# Substitutions in a minibinder designed against a bacterial PqqD family protein

Target, a bacterial PqqD family protein: MNSRYYVPMNDNSVIVRADGWLTAWIDNDLMMMHAESNFYLNLSGSGGRIWELLEHPCTVPDLCNALASEFDIQPETVRPEVLAFLDQLFLRKAIDVDPPILA

Starting minibinder: SNNPFDVTVLKEPGEGAAELAAMLDEKELILFRFFNKVNFLFEVLRIVRERVESGELSEERAREIEERLREAYEAAAREAERRLQ

Computed backbone of the complex, before any changes:
Amino acid sequence: MNSRYYVPMNDNSVIVRADGWLTAWIDNDLMMMHAESNFYLNLSGSGGRIWELLEHPCTVPDLCNALASEFDIQPETVRPEVLAFLDQLFLRKAIDVDPPILA
Amino acid sequence: SNNPFDVTVLKEPGEGAAELAAMLDEKELILFRFFNKVNFLFEVLRIVRERVESGELSEERAREIEERLREAYEAAAREAERRLQ
């Protein structure tokens, strides 16, 4: 029995923005729209910051290290929340993962 | 409520949007994407004005956001024009 629905990303995964998303900041909210599907998301909290970091492809540890430095905490502390957030972006097709997740 | 990173769906994909896009030729797709971008920018502008009226945003912050929206509109328009040629 595989469980790929719940273990899609690991430390070797390279995270990249999917094409076609337009963004606009309103304070700490990053509003996003996928032009072809007319799909709207809002990234709140520091979610918009993760999107900024993904301007260039990043691994999960890269993201966690950057955020840990900014929050002045350990990468291990932020990792579960980063993974959950990335899962949400992936499910909504806002990011791609290399190598591809079997989902 | 204290989630440090959150994703909220504001609007589901348009009903039939993928099917419609699959029926469009290249020039039609360029225009379709452009109109969707413009609609998004107007929706953001509407929200900005609502937050100014409610006191959640200052006029100065709103002007900064509106300038970025204008720049985004102009960039989208230039891209559409370039691709239609």

All structures and binding changes described here are computed predictions, and none was measured in the laboratory.

1. V9I, A17S and R51W, made in the starting design, are predicted to weaken binding. On the binder's strand, I9 keeps the contacts of V9 with target F39 and R92, while S17 in the first helix only grazes target S37, where alanine packed. In the second helix, W51 still lies against target I26 but cannot form the arginine's salt bridge to target D29. That lost charge pair is a plausible cause, and the starting design remains the parent.

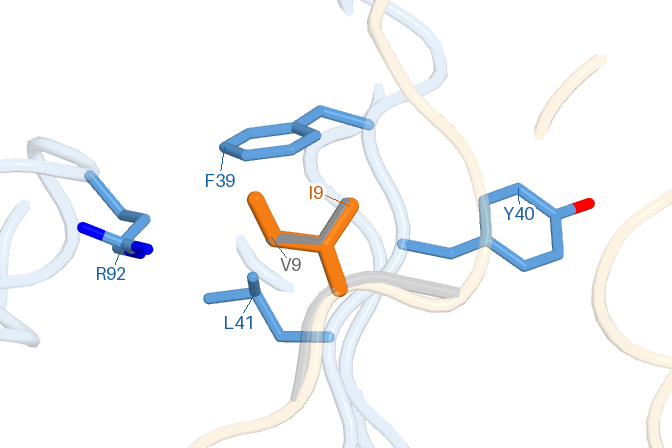
Binder V9I near target F39, Y40, L41 and R92, with the old side chain in gray, the new one in orange and target residues in blue. Throughout, dashed lines are the polar contacts of just the one model drawn; only those that persist from model to model count as bonds in the text.

2. The variant with D6S, K37F and I47W comes out far behind in the prediction. S6 preserves the strand's backbone hydrogen bond to target S44. In the second helix, F37 keeps target L22 and M33 but loses A35, and W47 meets the same target I26 and M31 as isoleucine. Binder F40 also loses target L22 and T23, suggesting that the added aromatic bulk disturbs how this helix sits.

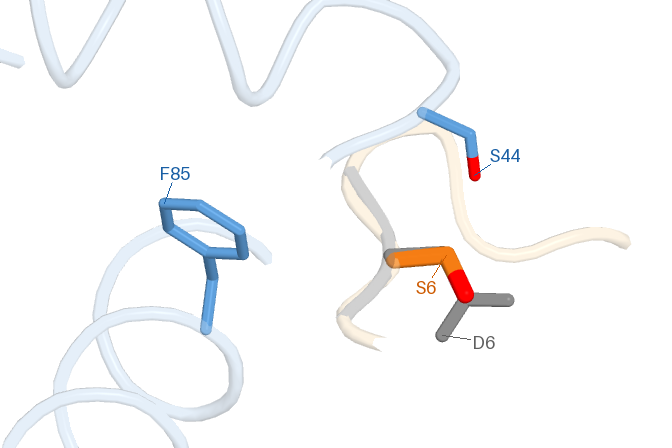
Binder D6S with target S44 and F85.

3. Combining P4N, K11G and I47R is predicted to weaken binding greatly. Backbone hydrogen bonds survive at binder positions 4 and 11, but N4 no longer packs against target E81, and G11 has no side chain to lay on target Y40. R47 retains target M31 but loses I26, and its charge probably suits this hydrophobic patch poorly.

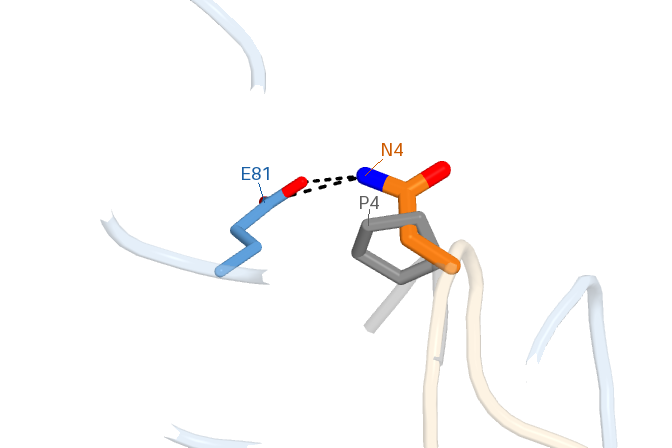
Binder P4N with target E81.

4. With L41N, I47L and R51L, predicted binding is much weaker. All three lie in the binder's second helix. The polar N41 gives up target L22, L47 keeps target I26 but loses M31, and L51 forfeits the salt bridge to target D29 while scarcely reaching I26. Binder R33 and N36 also lose packing, so the helix appears to loosen along its length.

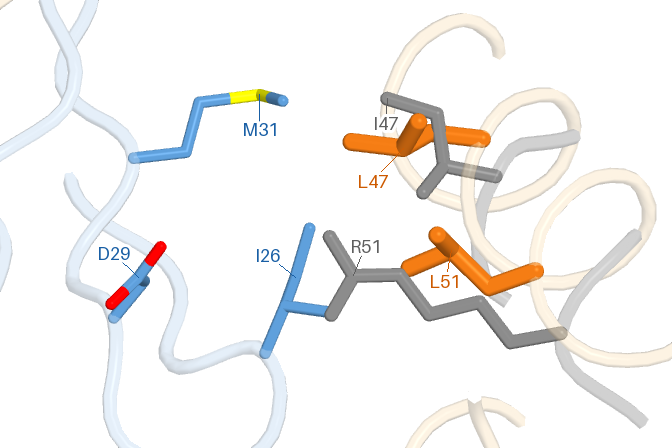
Binder I47L and R51L with target I26, D29 and M31.

5. D6E, K11R and A17N together are predicted to strengthen binding. On the binder's strand, E6 and R11 keep their backbone pairing and add side-chain hydrogen bonds to target S44 and Y40, respectively. N17 still packs against target S37 and, unlike alanine, can hydrogen-bond to the backbone of target E36 and S37. Longer polar side chains seem to reach new partners without displacing old ones, although their separate contributions are unknown. This variant becomes the parent.

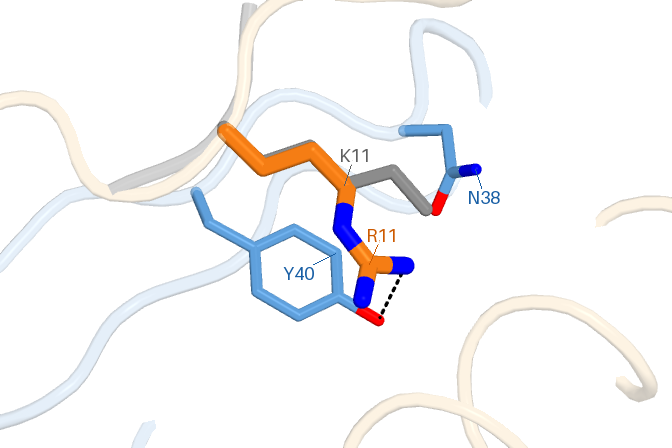
Binder K11R with target N38 and Y40.

6. F5L, R51W and A72Y put the variant far behind the parent in the prediction. F5, in the loop before the binder's strand, fills a largely hydrophobic pocket. Leucine keeps target S46, I50, E81, V82 and F85 there, but loses G47, L67, F71 and V78. W51 again removes the salt bridge to target D29, and Y72 in the third helix, like the alanine before it, makes no stable contact. The hydrogen bond from the binder's R11 side chain to target Y40 also disappears, leaving several possible causes.

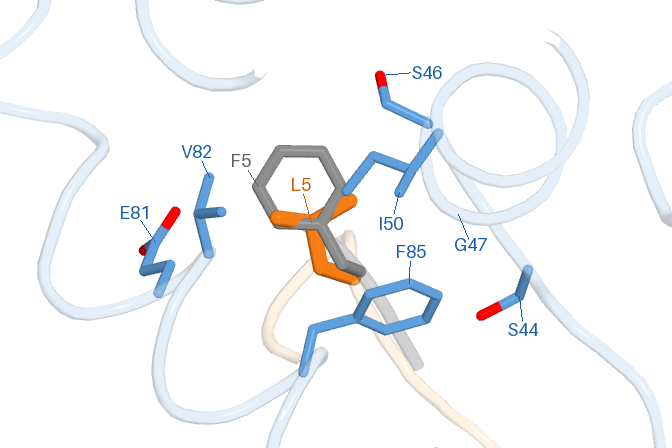
Binder F5L with target S44, S46, G47, I50, E81, V82 and F85.

7. The substitutions A21K, L29D and R61F are predicted to weaken binding substantially. K21 in the binder's first helix gains a salt bridge to target E36, which alanine hardly reached. However, binder D29 loses the leucine's packing on that glutamate and may be repelled by it. In the third helix, F61 abandons the salt bridge to target D27. Binder N17 also loses contacts, and the new charge pair apparently cannot offset these changes.

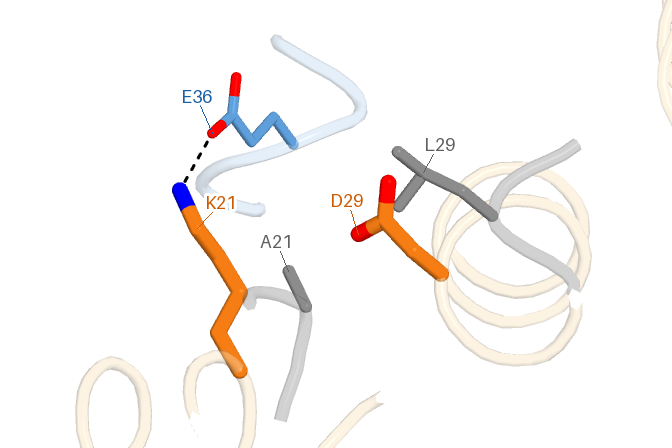
Binder A21K and L29D with target E36.

8. A variant carrying F5H, L10Y and E56L falls far behind in the prediction. The more polar H5 retains only target S46, E81 and F85, losing hydrophobic partners such as I50 and V82. On the strand, Y10 keeps target M31 and Y40 but loses L41 and N42. L56 drops only a marginal loop contact with target D27, so poorer packing at binder positions 5 and 10 is the likelier explanation.

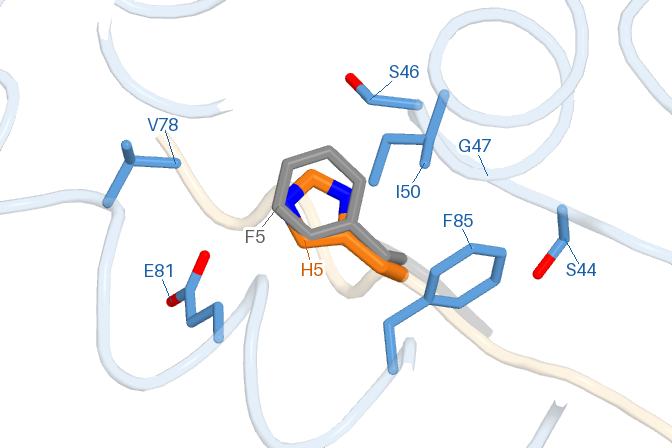
Binder F5H with target S44, S46, G47, I50, V78, E81 and F85.

9. Predicted binding weakens sharply with E12L, P13N and L57I. In the loop after the binder's strand, L12 loses faint contacts with target N38 and F39, and N13 loses the proline's packing on target S37 and F39. In another loop, I57 makes closer contact with target D27 than leucine did. Proline may hold the first of these loops in shape, which would also explain why binder N17 loses its hydrogen bond to target E36.

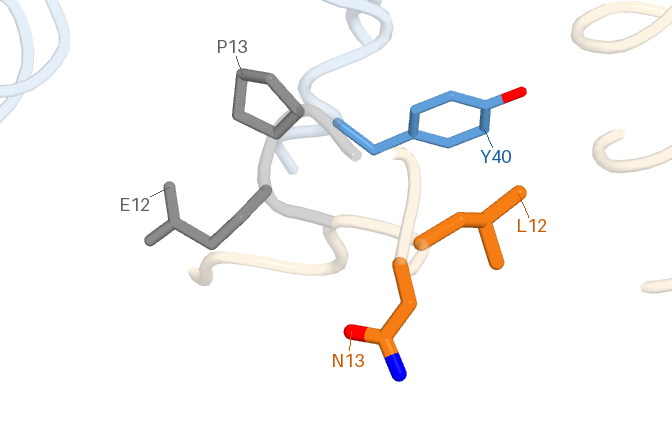
Binder P13N and E12L with target Y40, the parent binder being laid onto the new pose.

10. L10A, L29E and I65V leave the variant far behind in the prediction, with no reliable binding arrangement. In the parent, L10 packs on target M31, Y40, L41 and N42, L29 on target E36, and I65 on target I26. The substitutions shrink two hydrophobic side chains and put an acid near a target acid. Any of these could contribute, but the new contacts cannot be assessed.

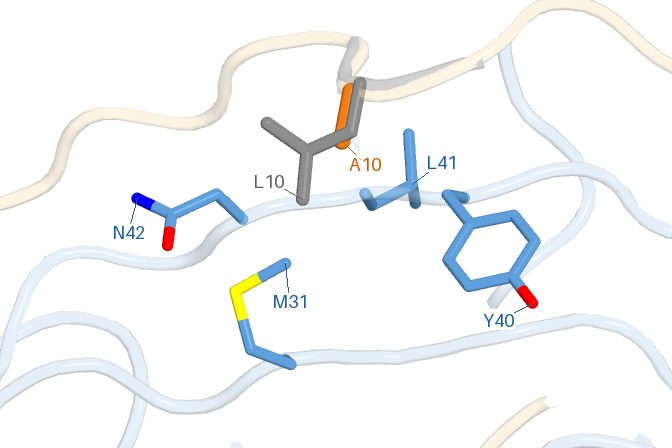
Binder L10A with target M31, Y40, L41 and N42.

11. Introducing P4Y, F40L and L41Q is predicted to weaken binding severely, and the binder cannot be placed with confidence. The parent's P4 rests on target E81 and its L41 on target L22. Its F40 spreads across the target's strands, touching L22 to A24, M31 to M33, and Y40. Replacing that ring with leucine while making its neighbor polar plausibly undermines the second helix's hydrophobic anchor.

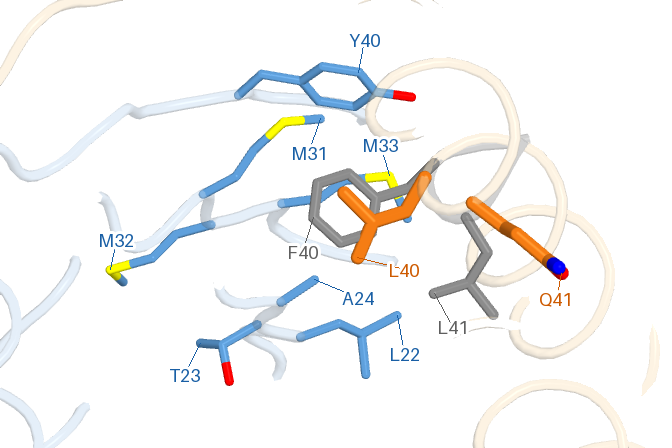
Binder F40L and L41Q with target L22, T23, A24, M31, M32, M33 and Y40.

12. The P4L, L10E and R51S variant comes out behind in the prediction. L4 keeps the proline's contacts and adds packing on target F71 and a backbone hydrogen bond to target E81. E10 preserves strand pairing but loses the hydrophobic target residues M31 and L41, and the short S51 reaches neither target I26 nor D29. These losses seem to outweigh the added loop contacts.

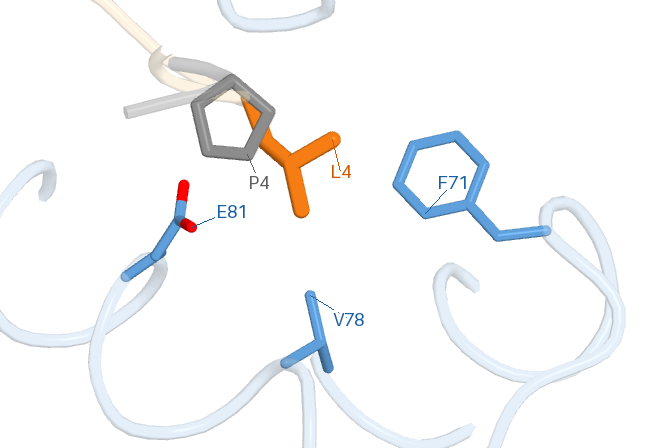
Binder P4L with target F71, V78 and E81.

13. N3M, P4K and N36E are together predicted to weaken binding. Near the binder's N terminus, M3 trades a marginal contact with target E81 for packing on target F71 and I73. K4 loses the proline's packing on target E81 and forms no salt bridge to it. In the second helix, glutamate loses the asparagine's hydrogen bond to the target A35 backbone and its packing on target M33 and N38. This may reflect the loss of the amide, which can donate a hydrogen bond.

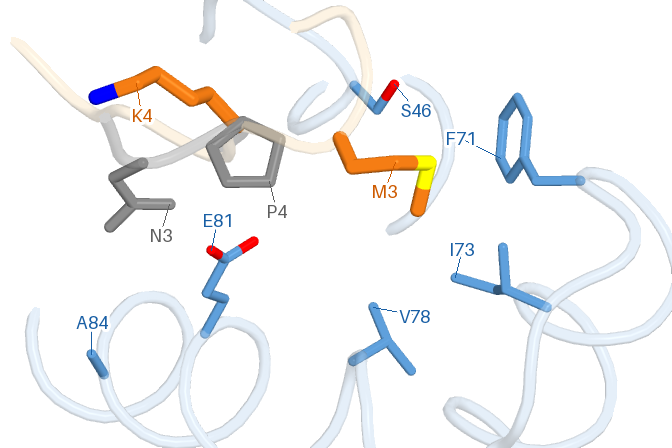
Binder P4K and N3M with target S46, F71, I73, V78, E81 and A84.

14. With F5P, F40K and I65L, the variant finishes far behind in the prediction, and no dependable model of the complex emerges. Proline offers little to fill the pocket around target I50 and F85, and lysine brings charge to the surface formed by target A24, M31 and M33. Removing both phenylalanines probably matters more than reshaping binder position 65, which contacts target I26 in the parent, although the effects cannot be separated.

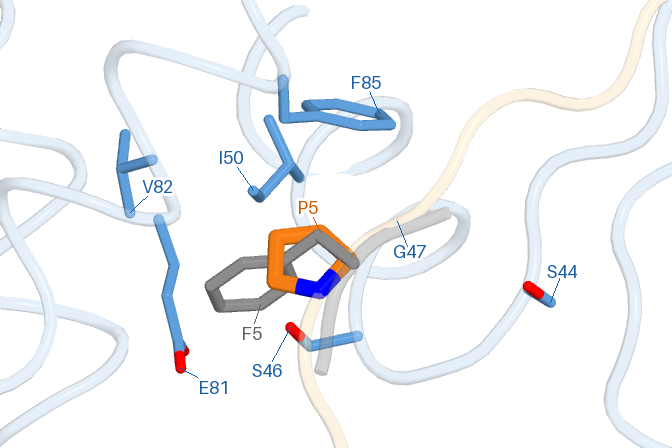
Binder F5P with target S44, S46, G47, I50, E81, V82 and F85.

15. E12K, R51I and L57A produce a large predicted weakening of binding. K12 packs on target F39, which glutamate only brushed. I51 loses the salt bridge to target D29 and most of its contact with I26, while A57 loses a slight contact with target D27. Binder V48 and I65 also release target I26, suggesting that R51 helps keep this end of the interface closed.

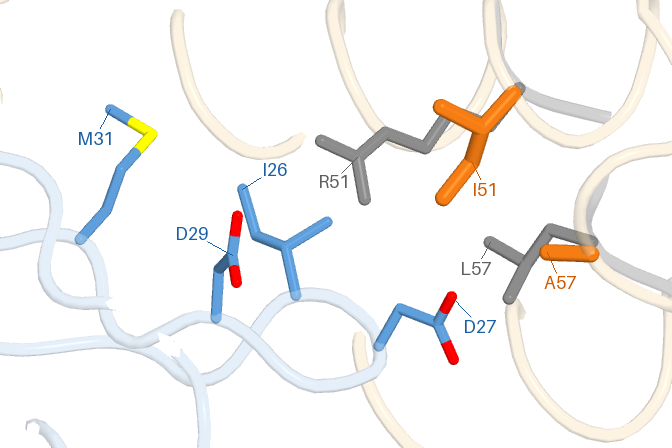
Binder R51I and L57A with target I26, D27, D29 and M31.

16. F5I, E12S and R33S leave the variant far behind in the prediction. I5 gains a backbone hydrogen bond to target E81 but contacts less of the pocket, and neighboring P4 loses target S46 and E81. S12 touches the target as lightly as glutamate did. In the second helix, S33 loses the arginine's salt bridge to target E36 and most of its packing on target A35 and E36. The decline may come from the pocket, the charge pair or both.

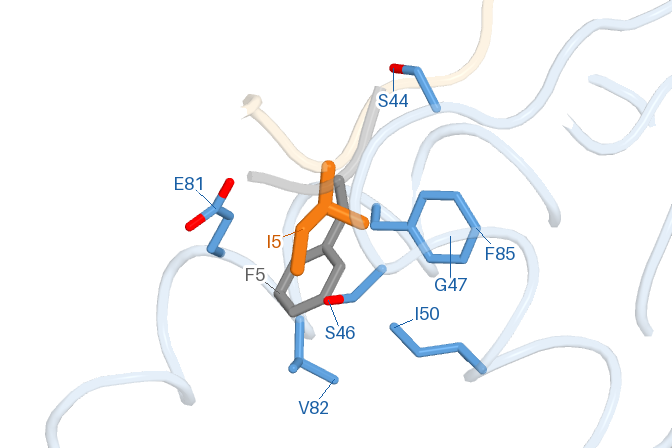
Binder F5I with target S44, S46, G47, I50, E81, V82 and F85.

17. F5L, K37Y and A72Y are predicted to strengthen binding. L5 contacts less of the pocket than phenylalanine, keeping target S46, I50, E81 and F85, while the backbone hydrogen bonds of binder P4 shift from target S46 to S44 and G45. Y37 keeps the lysine's packing on target L22 and M33, loses A35, and adds a hydrogen bond to the target T23 backbone. Y72 now packs on target A24 and hydrogen-bonds to the target W25 backbone. Variant 6 shares F5L and A72Y, so the reversal points to adding K37Y, retaining R51, or both. This variant is carried forward.

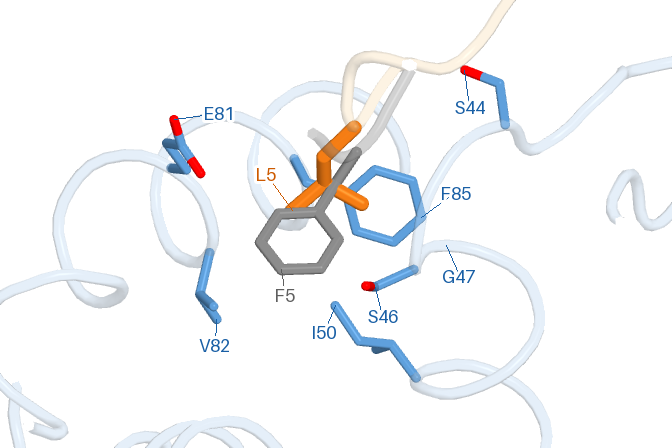
Binder F5L with target S44, S46, G47, I50, E81, V82 and F85.

Variant 17 is the best design overall. It carries F5L, D6E, K11R, A17N, K37Y and A72Y, and is predicted to bind more strongly than the starting design, through a confidently modelled interface.

Final minibinder: SNNPLEVTVLREPGEGNAELAAMLDEKELILFRFFNYVNFLFEVLRIVRERVESGELSEERAREIEERLREYYEAAAREAERRLQ

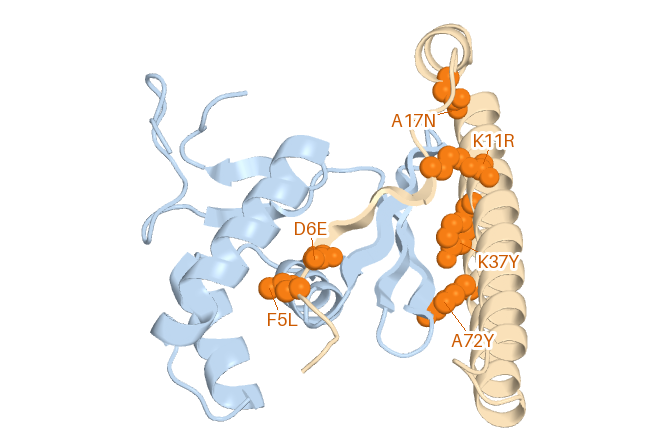
The final complex, with the target in pale blue, the binder in pale orange and side chains that differ from the start as orange spheres.

Because every variant combines substitutions, preferences at single positions are inferences. The predictions favor a binder strand that pairs with target Y40, N42 and S44 and presents hydrophobic side chains. Binder V7 rests on target L41, L43, F85 and L89, and binder L10 covers target M31 and L41. Binder position 5 suits phenylalanine or, in the final combination, leucine against target I50 and F85. Long polar side chains at binder positions 6 and 11, proline at 13 and asparagine at 17 complete this side of the interface.

On the helices, the predictions favor an aromatic anchor at binder F40, over target A24, M31 and M33, with aliphatic residues at binder positions 44, 47, 48 and 65 around target I26. Binder R33, R51 and R61 pair with target E36, D29 and D27, respectively, and binder N36 hydrogen-bonds to target A35. Tyrosines at binder positions 37 and 72 can both pack and hydrogen-bond to the target's backbone, although Y72 does so only in the final combination.

The predictions disfavor removing those arginines, especially R51, whose every replacement comes in a variant modelled to bind more weakly. They also argue against charged or undersized side chains at binder positions 5, 10, 40 and 47, polar residues at 41, and acids at 29 or 36, near the target's E36.